Researcher: The target is a Fido domain-containing protein, with this sequence: MIIRLTCEAVIAINESVTGPDHGLDSRDLLESAVGEPFQTWGGDDFHPTLVEKAAVLLRGIASNHPFRDGNKRTSWLSCVNFLALNESPLDRAKIDPILAGHMVLNVVKGEISYQDVAVWLAEHLQ

The starting minibinder is: SIKQPILLLAIAFLATLEWFFPEKAKKEIKKLKKLIKKIEKSDNAEKVIKEFKKKMKKYQKELNKFLDFDD

Structure prediction before any mutation:
């Protein structure tokens, strides 16, 4: 059973990266992003694998822009924390944070798919 | 629980420091791990987190540069 991040956990992550400038502009947009990984169609999981769920979570937060600031940093750390929470942590030694930031930007711009992100995440697990 | 928001923030700071400053923030990481382990029994968890928010100011400037493509 896959353990979900709560909206409250993501809000805490946003505060951790923005500090005193933290702020939630839209709870509805945050709820949409947090819920999307677990969408079902006729009882079937639309995103069945853990890494697909993590990729959808990352894209959703970064694209929906629910926070005043730090949406991309929050999306990345939410993805990191979600995978760690589910016993599949990313291997920080394999990952250049600058290149991870480019990946987040590219999925937001539609230059790569969330499935491309999921493949990348799978390749960078511990 | 009144400590739930404090716990979530402590976990978030830990993840941020471990990911972005694993060597530079070793002492802060150790303190956060200790706090998380005993947060339900701690009488001073709120004070520790307030002090941590102040310490995090020195990392915030570097964090802002770290994913410059956030704009």
């Amino acid at each position: 059973m896959i353990i979900r991040l709560t909206c409250e956990a993501v809000i805490a992550i946003n505060e951790s990266v923005t500090g005193p400038d933290h702020g939630l502009d839209s709870r509805d947009l945050l709820e949409s992003a947090v819920g999307e990984p677990f969408q079902t169609w006729g009882g079937d999981d639309f995103h069945p694998t853990l890494v697909e769920k993590a990729a959808v979570l990352l894209r959703g937060i970064a694209s929906n822009h629910p926070f005043r600031d730090g949406n991309k940093r929050t999306s990345w750390l939410s993805c990191v924390n979600f995978l760690a929470l589910n016993e599949s942590p990313l291997d920080r030694a394999k990952i250049d944070p600058i290149l991870a930031g480019h990946m987040v930007l590219n999925v937001v711009k539609g230059e790569i798919s969330y499935q491309d992100v999921a493949v990348w995440l799978a390749e960078h697990l511990q | 629980s009144i400590k739930q928001p404090i716990l979530l923030l402590a976990i978030a700071f830990l993840a941020t420091l471990e990911w972005f400053f694993p060597e530079k923030a070793k002492k802060e990481i150790k303190k956060l791990k200790k706090l998380i382990k005993k947060i339900e029994k701690s009488d001073n968890a709120e004070k520790v987190i307030k002090e941590f928010k102040k310490k995090m100011k020195k990392y915030q400037k570097e964090l802002n540069k770290f994913l410059d493509f956030d704009d």

Modeller: All structures and binding changes here are computed, not measured, and reflect how a structure prediction model scores each variant's interface.

Researcher: What happens with phenylalanine in place of the binder's Trp19 and isoleucine in place of its Phe69?

Modeller: Trp19, in helix 1, lies against target Trp76, Leu77, Val80, Arg92 and Ile95, and its backbone hydrogen-bonds to Arg92. Phe69, in the tail loop, grazes target Lys72, His102 and Leu105. The mutant is a far poorer predicted binder, with no reliable placement. A smaller ring may underfill Trp19's largely hydrophobic patch, but either replacement could be responsible.

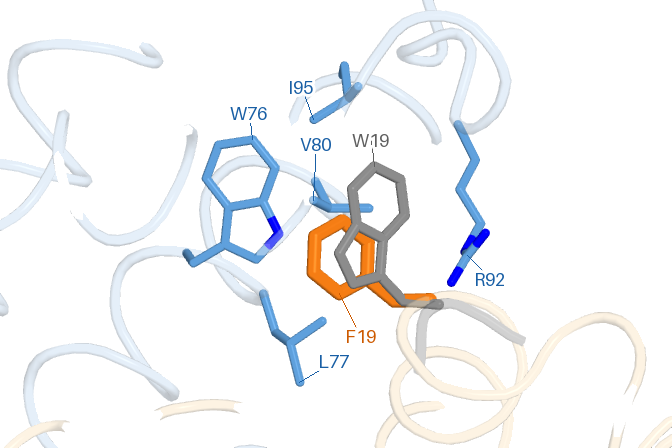
Phenylalanine (orange) in place of Trp19 (gray), overlaid on the parent pose, with target Trp76, Leu77, Val80, Arg92 and Ile95 (blue). Dashes in these pictures mark polar contacts in a single prediction; the text goes by what most predictions agree on, which may be fewer bonds.

Researcher: And glycine in place of Lys53?

Modeller: This helix 3 lysine forms a salt bridge with target Glu15. By the score, the mutant is far inferior. Glycine makes no lasting contact, so the lost charge pair probably matters, and its flexibility may also loosen the helix.

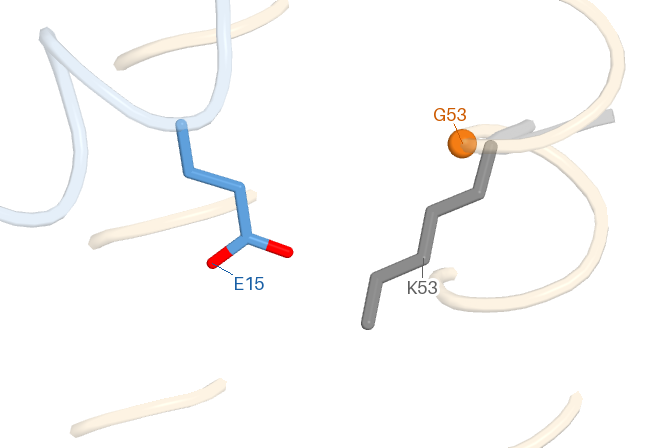
Glycine in place of Lys53, with target Glu15.

Researcher: What about serine in place of Leu9, with proline in place of Asp70?

Modeller: Leu9, in helix 1, rests on target Ala12 and Glu15. Asp70, in the tail, has a salt bridge to target Arg73 and a backbone hydrogen bond with Lys72, though it sits near the target's like-charged Asp69. The pair gives a much poorer predicted binder that finds no dependable pose. Lost nonpolar packing, lost charge or proline's rigidity could each contribute.

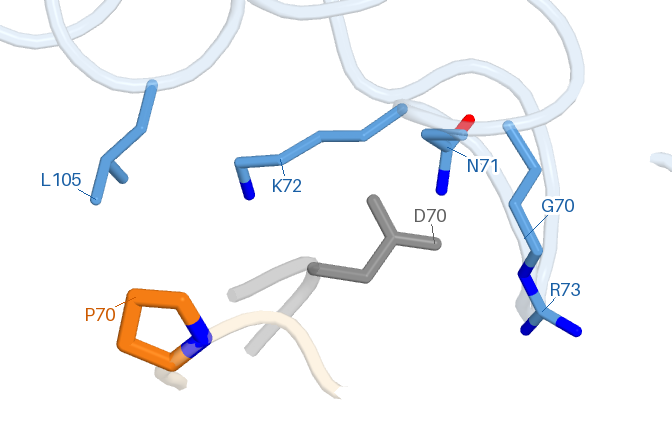
Proline in place of Asp70, overlaid on the parent pose, with target Lys72 and Arg73.

Researcher: How about isoleucine in place of both Gln60 and Phe69?

Modeller: Gln60, in helix 3, touches target Thr18, while Phe69 has only its glancing contacts. This mutant is inferior by the score. Ile60 meets target Val17 and Thr18, Ile69 meets target Lys72 and Gly101, and binder Phe20 reaches target Pro97. These added contacts don't explain the decline.

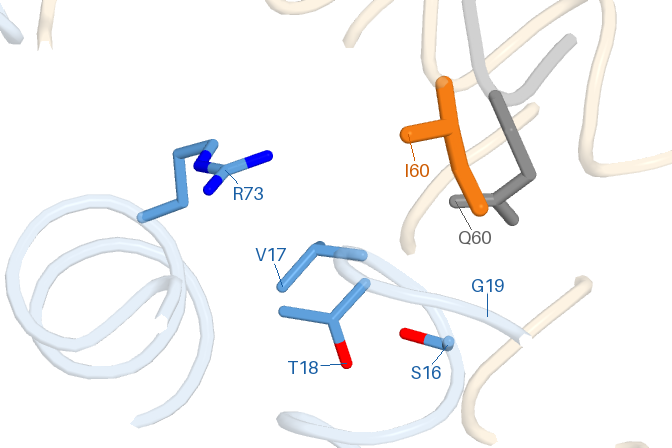
Isoleucine in place of Gln60, with target Ser16, Val17 and Thr18.

Researcher: Suppose there is alanine in place of Leu63 and tryptophan in place of Phe69?

Modeller: Leu63, in helix 3, leans on target Val17, and Phe69 skims the surface around target Lys72. The result is a poorer predicted binder. Trp69 spreads over target Lys72, Arg73, Trp76 and Gly101, but Ala63 merely brushes Arg73. Binder Thr16 and Pro22 also lose target Leu77 and Arg92, respectively. The larger ring may not repay the packing lost elsewhere.

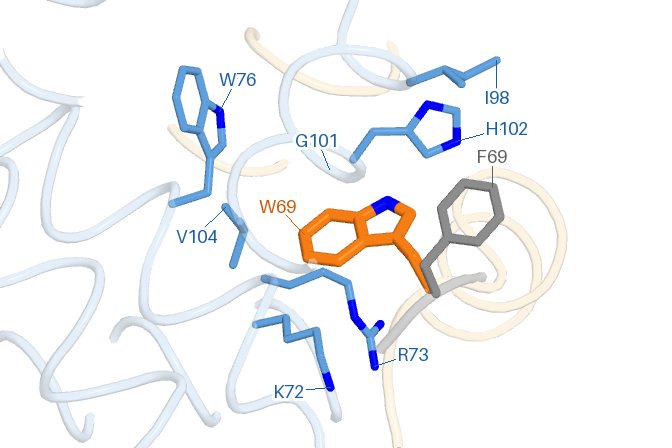
Tryptophan in place of Phe69, with target Lys72, Arg73, Trp76 and Gly101.

Researcher: What comes of leucine in place of Phe20 and tyrosine in place of Gln60?

Modeller: Phe20, in helix 1, contacts target Leu77, and Gln60 contacts target Thr18. The score makes this mutant far inferior to the parent sequence. Its placement is uncertain, so contacts can't show which replacement is responsible.

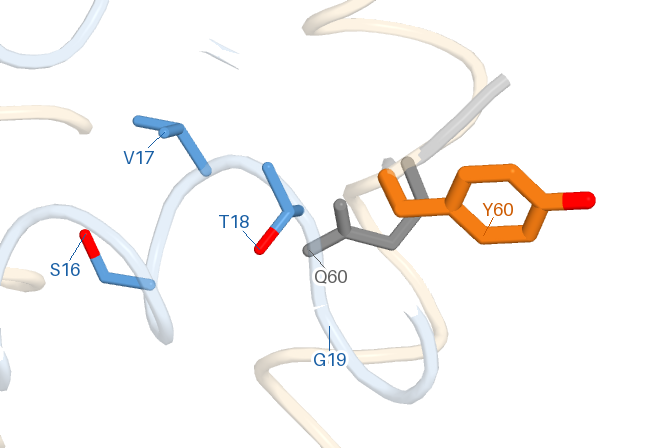
Tyrosine in place of Gln60, overlaid on the parent pose, with target Ser16, Val17 and Thr18.

Researcher: And methionine in place of Thr16, with aspartate in place of Pro22?

Modeller: Thr16, in helix 1, hydrogen-bonds to target Ser16 and touches Leu77. Pro22, in the following loop, sits against target Arg92. This is a far poorer predicted binder, without a settled pose. Methionine lacks threonine's hydroxyl, and the loop may depend on proline's stiffness, but the effects can't be separated.

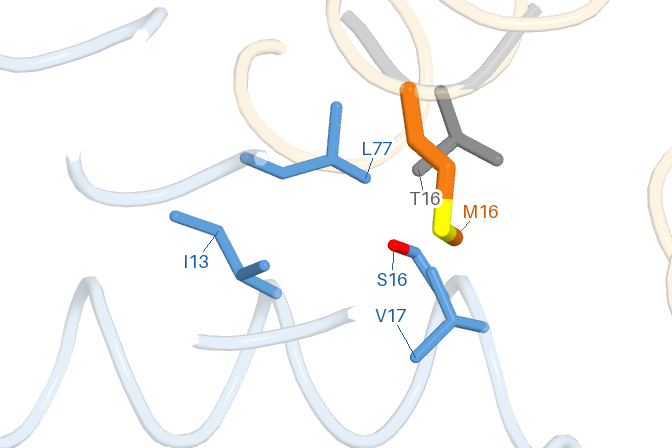
Methionine in place of Thr16, overlaid on the parent pose, with target Ser16 and Leu77.

Researcher: What does phenylalanine in place of Thr16 do alone?

Modeller: It removes the same hydroxyl beside target Ser16, with binder Pro22 retained. The mutant is far inferior by the score and can't be placed reliably. Both replacements at this position are bulky and nonpolar, which suggests it needs a small hydrogen-bonding side chain.

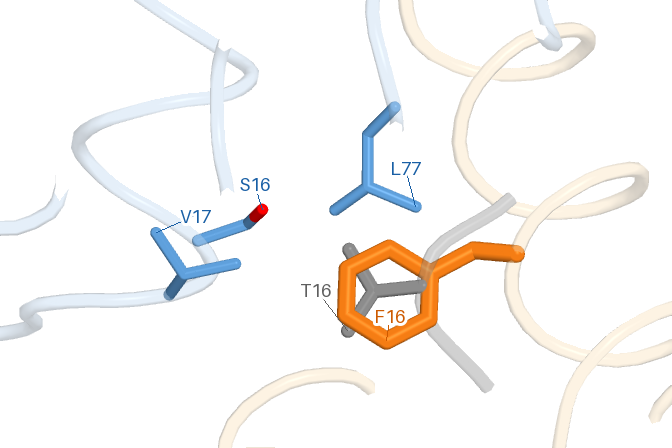
Phenylalanine in place of Thr16, with target Ser16, Val17 and Leu77.

Researcher: How about isoleucine in place of Leu67 and alanine in place of Asp68?

Modeller: Both are in the tail, where Leu67 touches target Arg73 and Asp68 has no consistent partner. The mutant is a better predicted binder and becomes the parent sequence. Neither new residue holds a steady contact. Elsewhere, binder Phe20 gains target Pro97, and binder Gln60 meets target Ser16 and hydrogen-bonds to the Glu15 backbone. Binder Leu9 and Thr16 lose target Ala12 and Leu77, respectively. The benefit may be indirect, through a resettled interface or a less negative tail, and neither replacement can take sole credit.

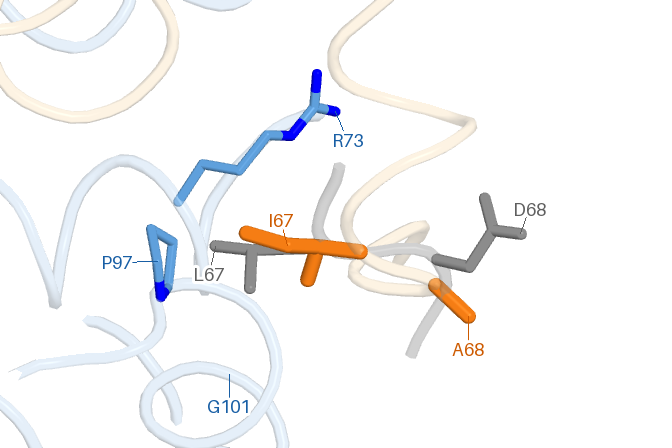
Isoleucine in place of Leu67 and alanine in place of Asp68, with target Arg73, Pro97 and Gly101.

Researcher: On that background, what about just phenylalanine in place of Trp19?

Modeller: Trp19 still covers target Trp76, Leu77, Val80, Arg92 and Ile95. A far poorer predicted binder results. Phe19 keeps the backbone hydrogen bond but touches only target Leu90 and Arg92. The binder shifts, bringing its Ala12 and Thr16 to target Asn81, while its Leu8 and Leu9 leave target Glu8, Ala9 and Glu15. The broad indole ring appears to hold helix 1 in position.

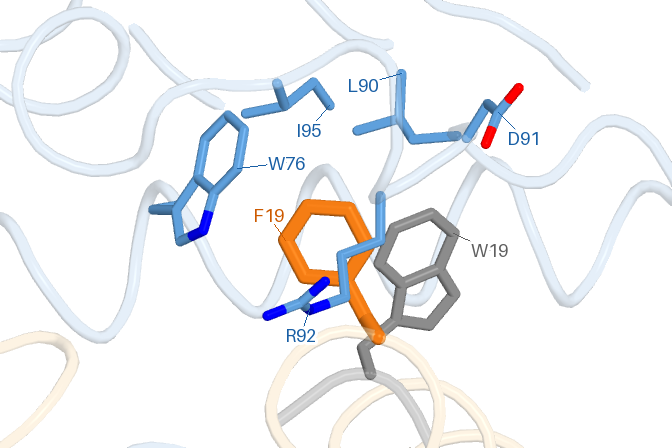
Phenylalanine in place of Trp19, the parent overlaid on the new pose, with target Trp76, Leu90 and Arg92.

Researcher: And valine in place of Leu9?

Modeller: Leu9 now rests on target Glu15. By the score, this mutant is far inferior, and no trustworthy pose emerges. Valine, like serine earlier, is shorter than leucine and less favorable in a helix, so reach or helix stability may be the issue.

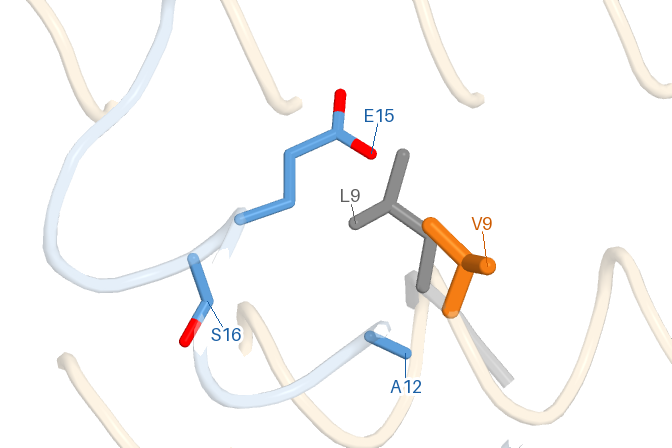
Valine in place of Leu9, overlaid on the parent pose, with target Ala12, Glu15 and Ser16.

Researcher: What follows from tyrosine in place of Phe20?

Modeller: Phe20 lies against target Leu77 and Pro97. The replacement makes a much poorer predicted binder. Tyr20 keeps Leu77 but loses Pro97, and although helix 1 regains some packing, binder Lys53 loses its salt bridge to target Glu15. The added hydroxyl probably fits badly on this nonpolar surface.

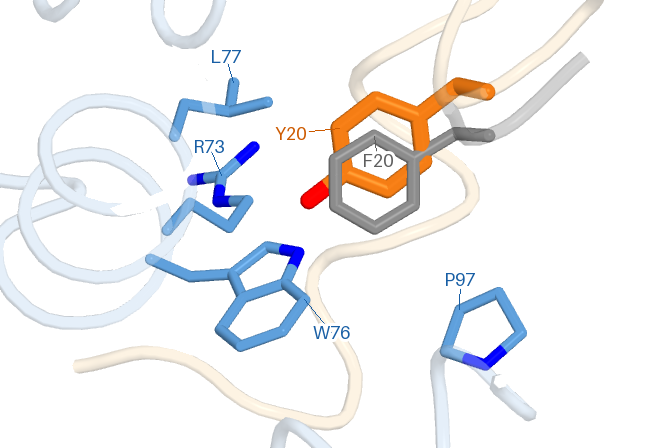
Tyrosine in place of Phe20, with target Trp76, Leu77 and Pro97.

Researcher: And glutamate in place of Asp71?

Modeller: Asp71 ends the binder's tail. On the target, it hydrogen-bonds to His65, Asn71 and the backbone of Gly70 and Asn71, forms a salt bridge with Lys72, and lies near the negative Asp69. The mutant is superior by the score and is carried forward as the parent sequence. Glu71 keeps hydrogen bonds to target His65 and Asn71 and stays against Asp69, but gives up the backbone bonds and salt bridge. Binder Ile67 gains target Arg73, and binder Asp70 settles against target Lys72. The extra methylene may let the tail sit more comfortably, though the contacts alone don't explain the gain.

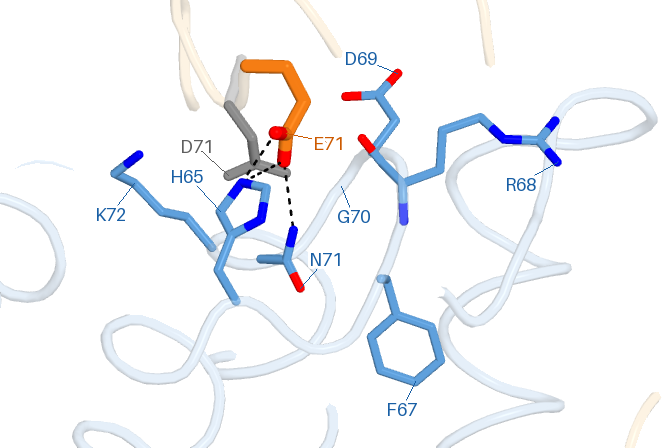
Glutamate in place of Asp71, with target His65, Asp69, Asn71 and Lys72.

Researcher: With this tail, how does phenylalanine in place of Trp19 fare?

Modeller: Trp19 now touches target Leu90 as well as its earlier partners. The mutant is again a far poorer predicted binder, with no convincing placement. The altered tail apparently can't compensate for a smaller ring on that wide patch.

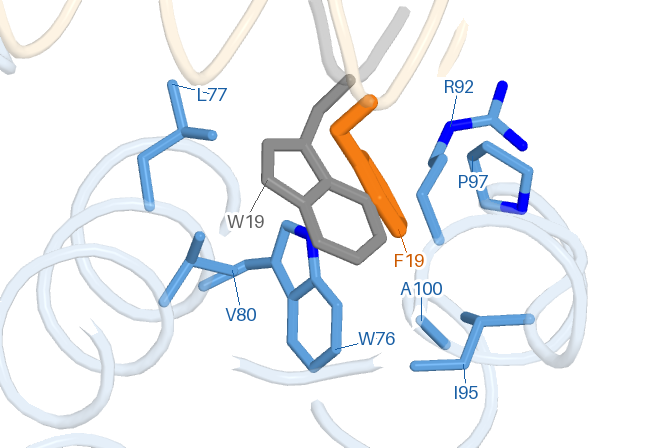
Phenylalanine in place of Trp19, overlaid on the parent pose, with target Trp76, Leu77, Val80, Arg92 and Ile95.

Researcher: What about asparagine in place of Asp70?

Modeller: Asp70 hydrogen-bonds to the backbone of target Lys72 and Arg73, rests on Lys72 and pairs with Arg73's charge. The score rates the mutant far inferior, and its pose is unresolved. Asparagine is nearly the same size but neutral, so the negative charge is probably what counts.

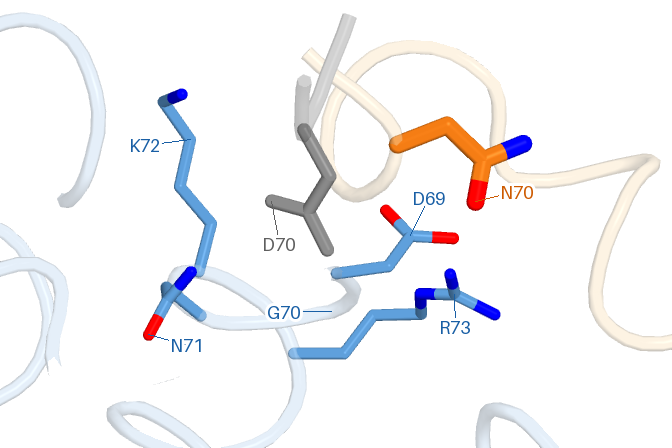
Asparagine in place of Asp70, with target Asp69, Lys72 and Arg73.

Researcher: And isoleucine in place of Gln60 by itself?

Modeller: Gln60 now lies along target Ser16, Val17 and Thr18 and hydrogen-bonds to the Ser16 backbone. This is a much poorer predicted binder than the parent sequence. Ile60 touches the same residues without that bond. Binder Trp19 also loses its backbone hydrogen bond, and Lys53 its salt bridge. Glutamine's flexible amide seems to position the binder in a way that nonpolar packing can't.

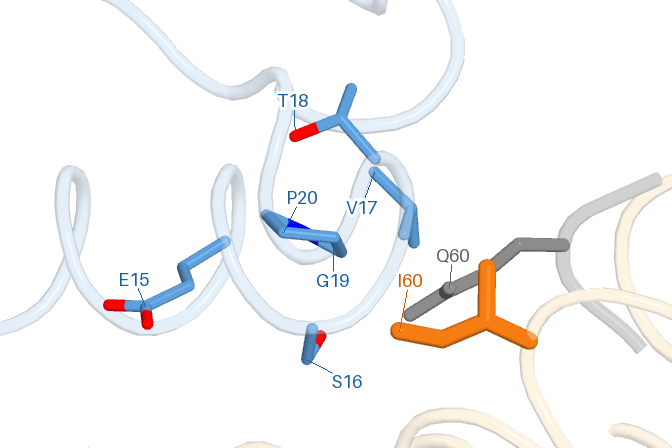
Isoleucine in place of Gln60, with target Glu15, Ser16, Val17 and Thr18.

Researcher: What happens with phenylalanine in place of Ala15?

Modeller: Ala15, in helix 1, only grazes target Leu77 and Asn81. The mutant is inferior by the score. Phe15 presses against Asn81, and binder Ala68 reaches target Gly101 and His102, but binder Ile67, Asp70 and Glu71 each lose some packing. The added bulk may nudge the binder enough to disturb its tail.

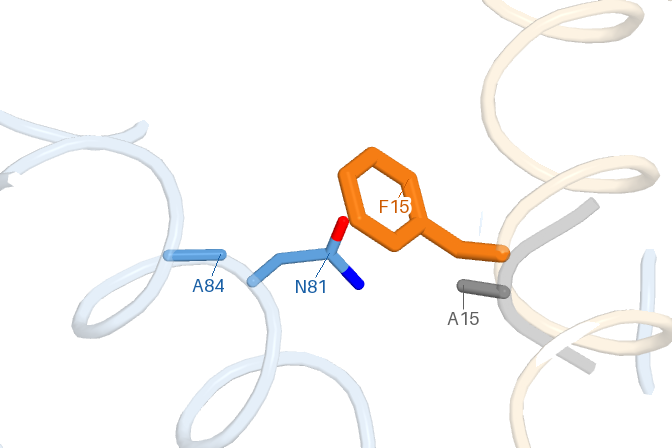
Phenylalanine in place of Ala15, with target Asn81 and Ala84.

Researcher: Which design is best overall?

Modeller: The one with isoleucine in place of Leu67, alanine in place of Asp68 and glutamate in place of Asp71. It is a far better predicted binder than the start, with a confidently modelled interface. Its sequence is: SIKQPILLLAIAFLATLEWFFPEKAKKEIKKLKKLIKKIEKSDNAEKVIKEFKKKMKKYQKELNKFIAFDE

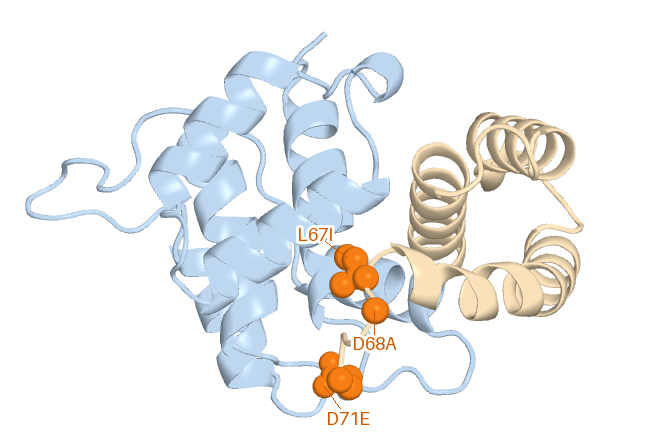
The final complex, with the target pale blue, the binder pale orange and side chains that differ from the start as orange spheres.

Researcher: What does this target want from a binder?

Modeller: On helix 1, the predictions favor tryptophan at 19 for the patch around target Trp76 and Val80, phenylalanine at 20 for target Leu77 and Pro97, a small hydroxyl-bearing residue at 16 for target Ser16, and leucine's reach at 9. On helix 3, they favor a positive charge at 53 opposite target Glu15 and glutamine at 60 for the target's Ser16 backbone.

In the tail, they favor a negative charge at 70 for target Arg73, glutamate at 71 for target His65 and Asn71, and isoleucine with alanine at 67 and 68. They argue against shrinking binder positions 9 or 19, adding bulk at 15 or 16, adding a hydroxyl at 20, making 60 nonpolar, or removing the charge at 53 or 70.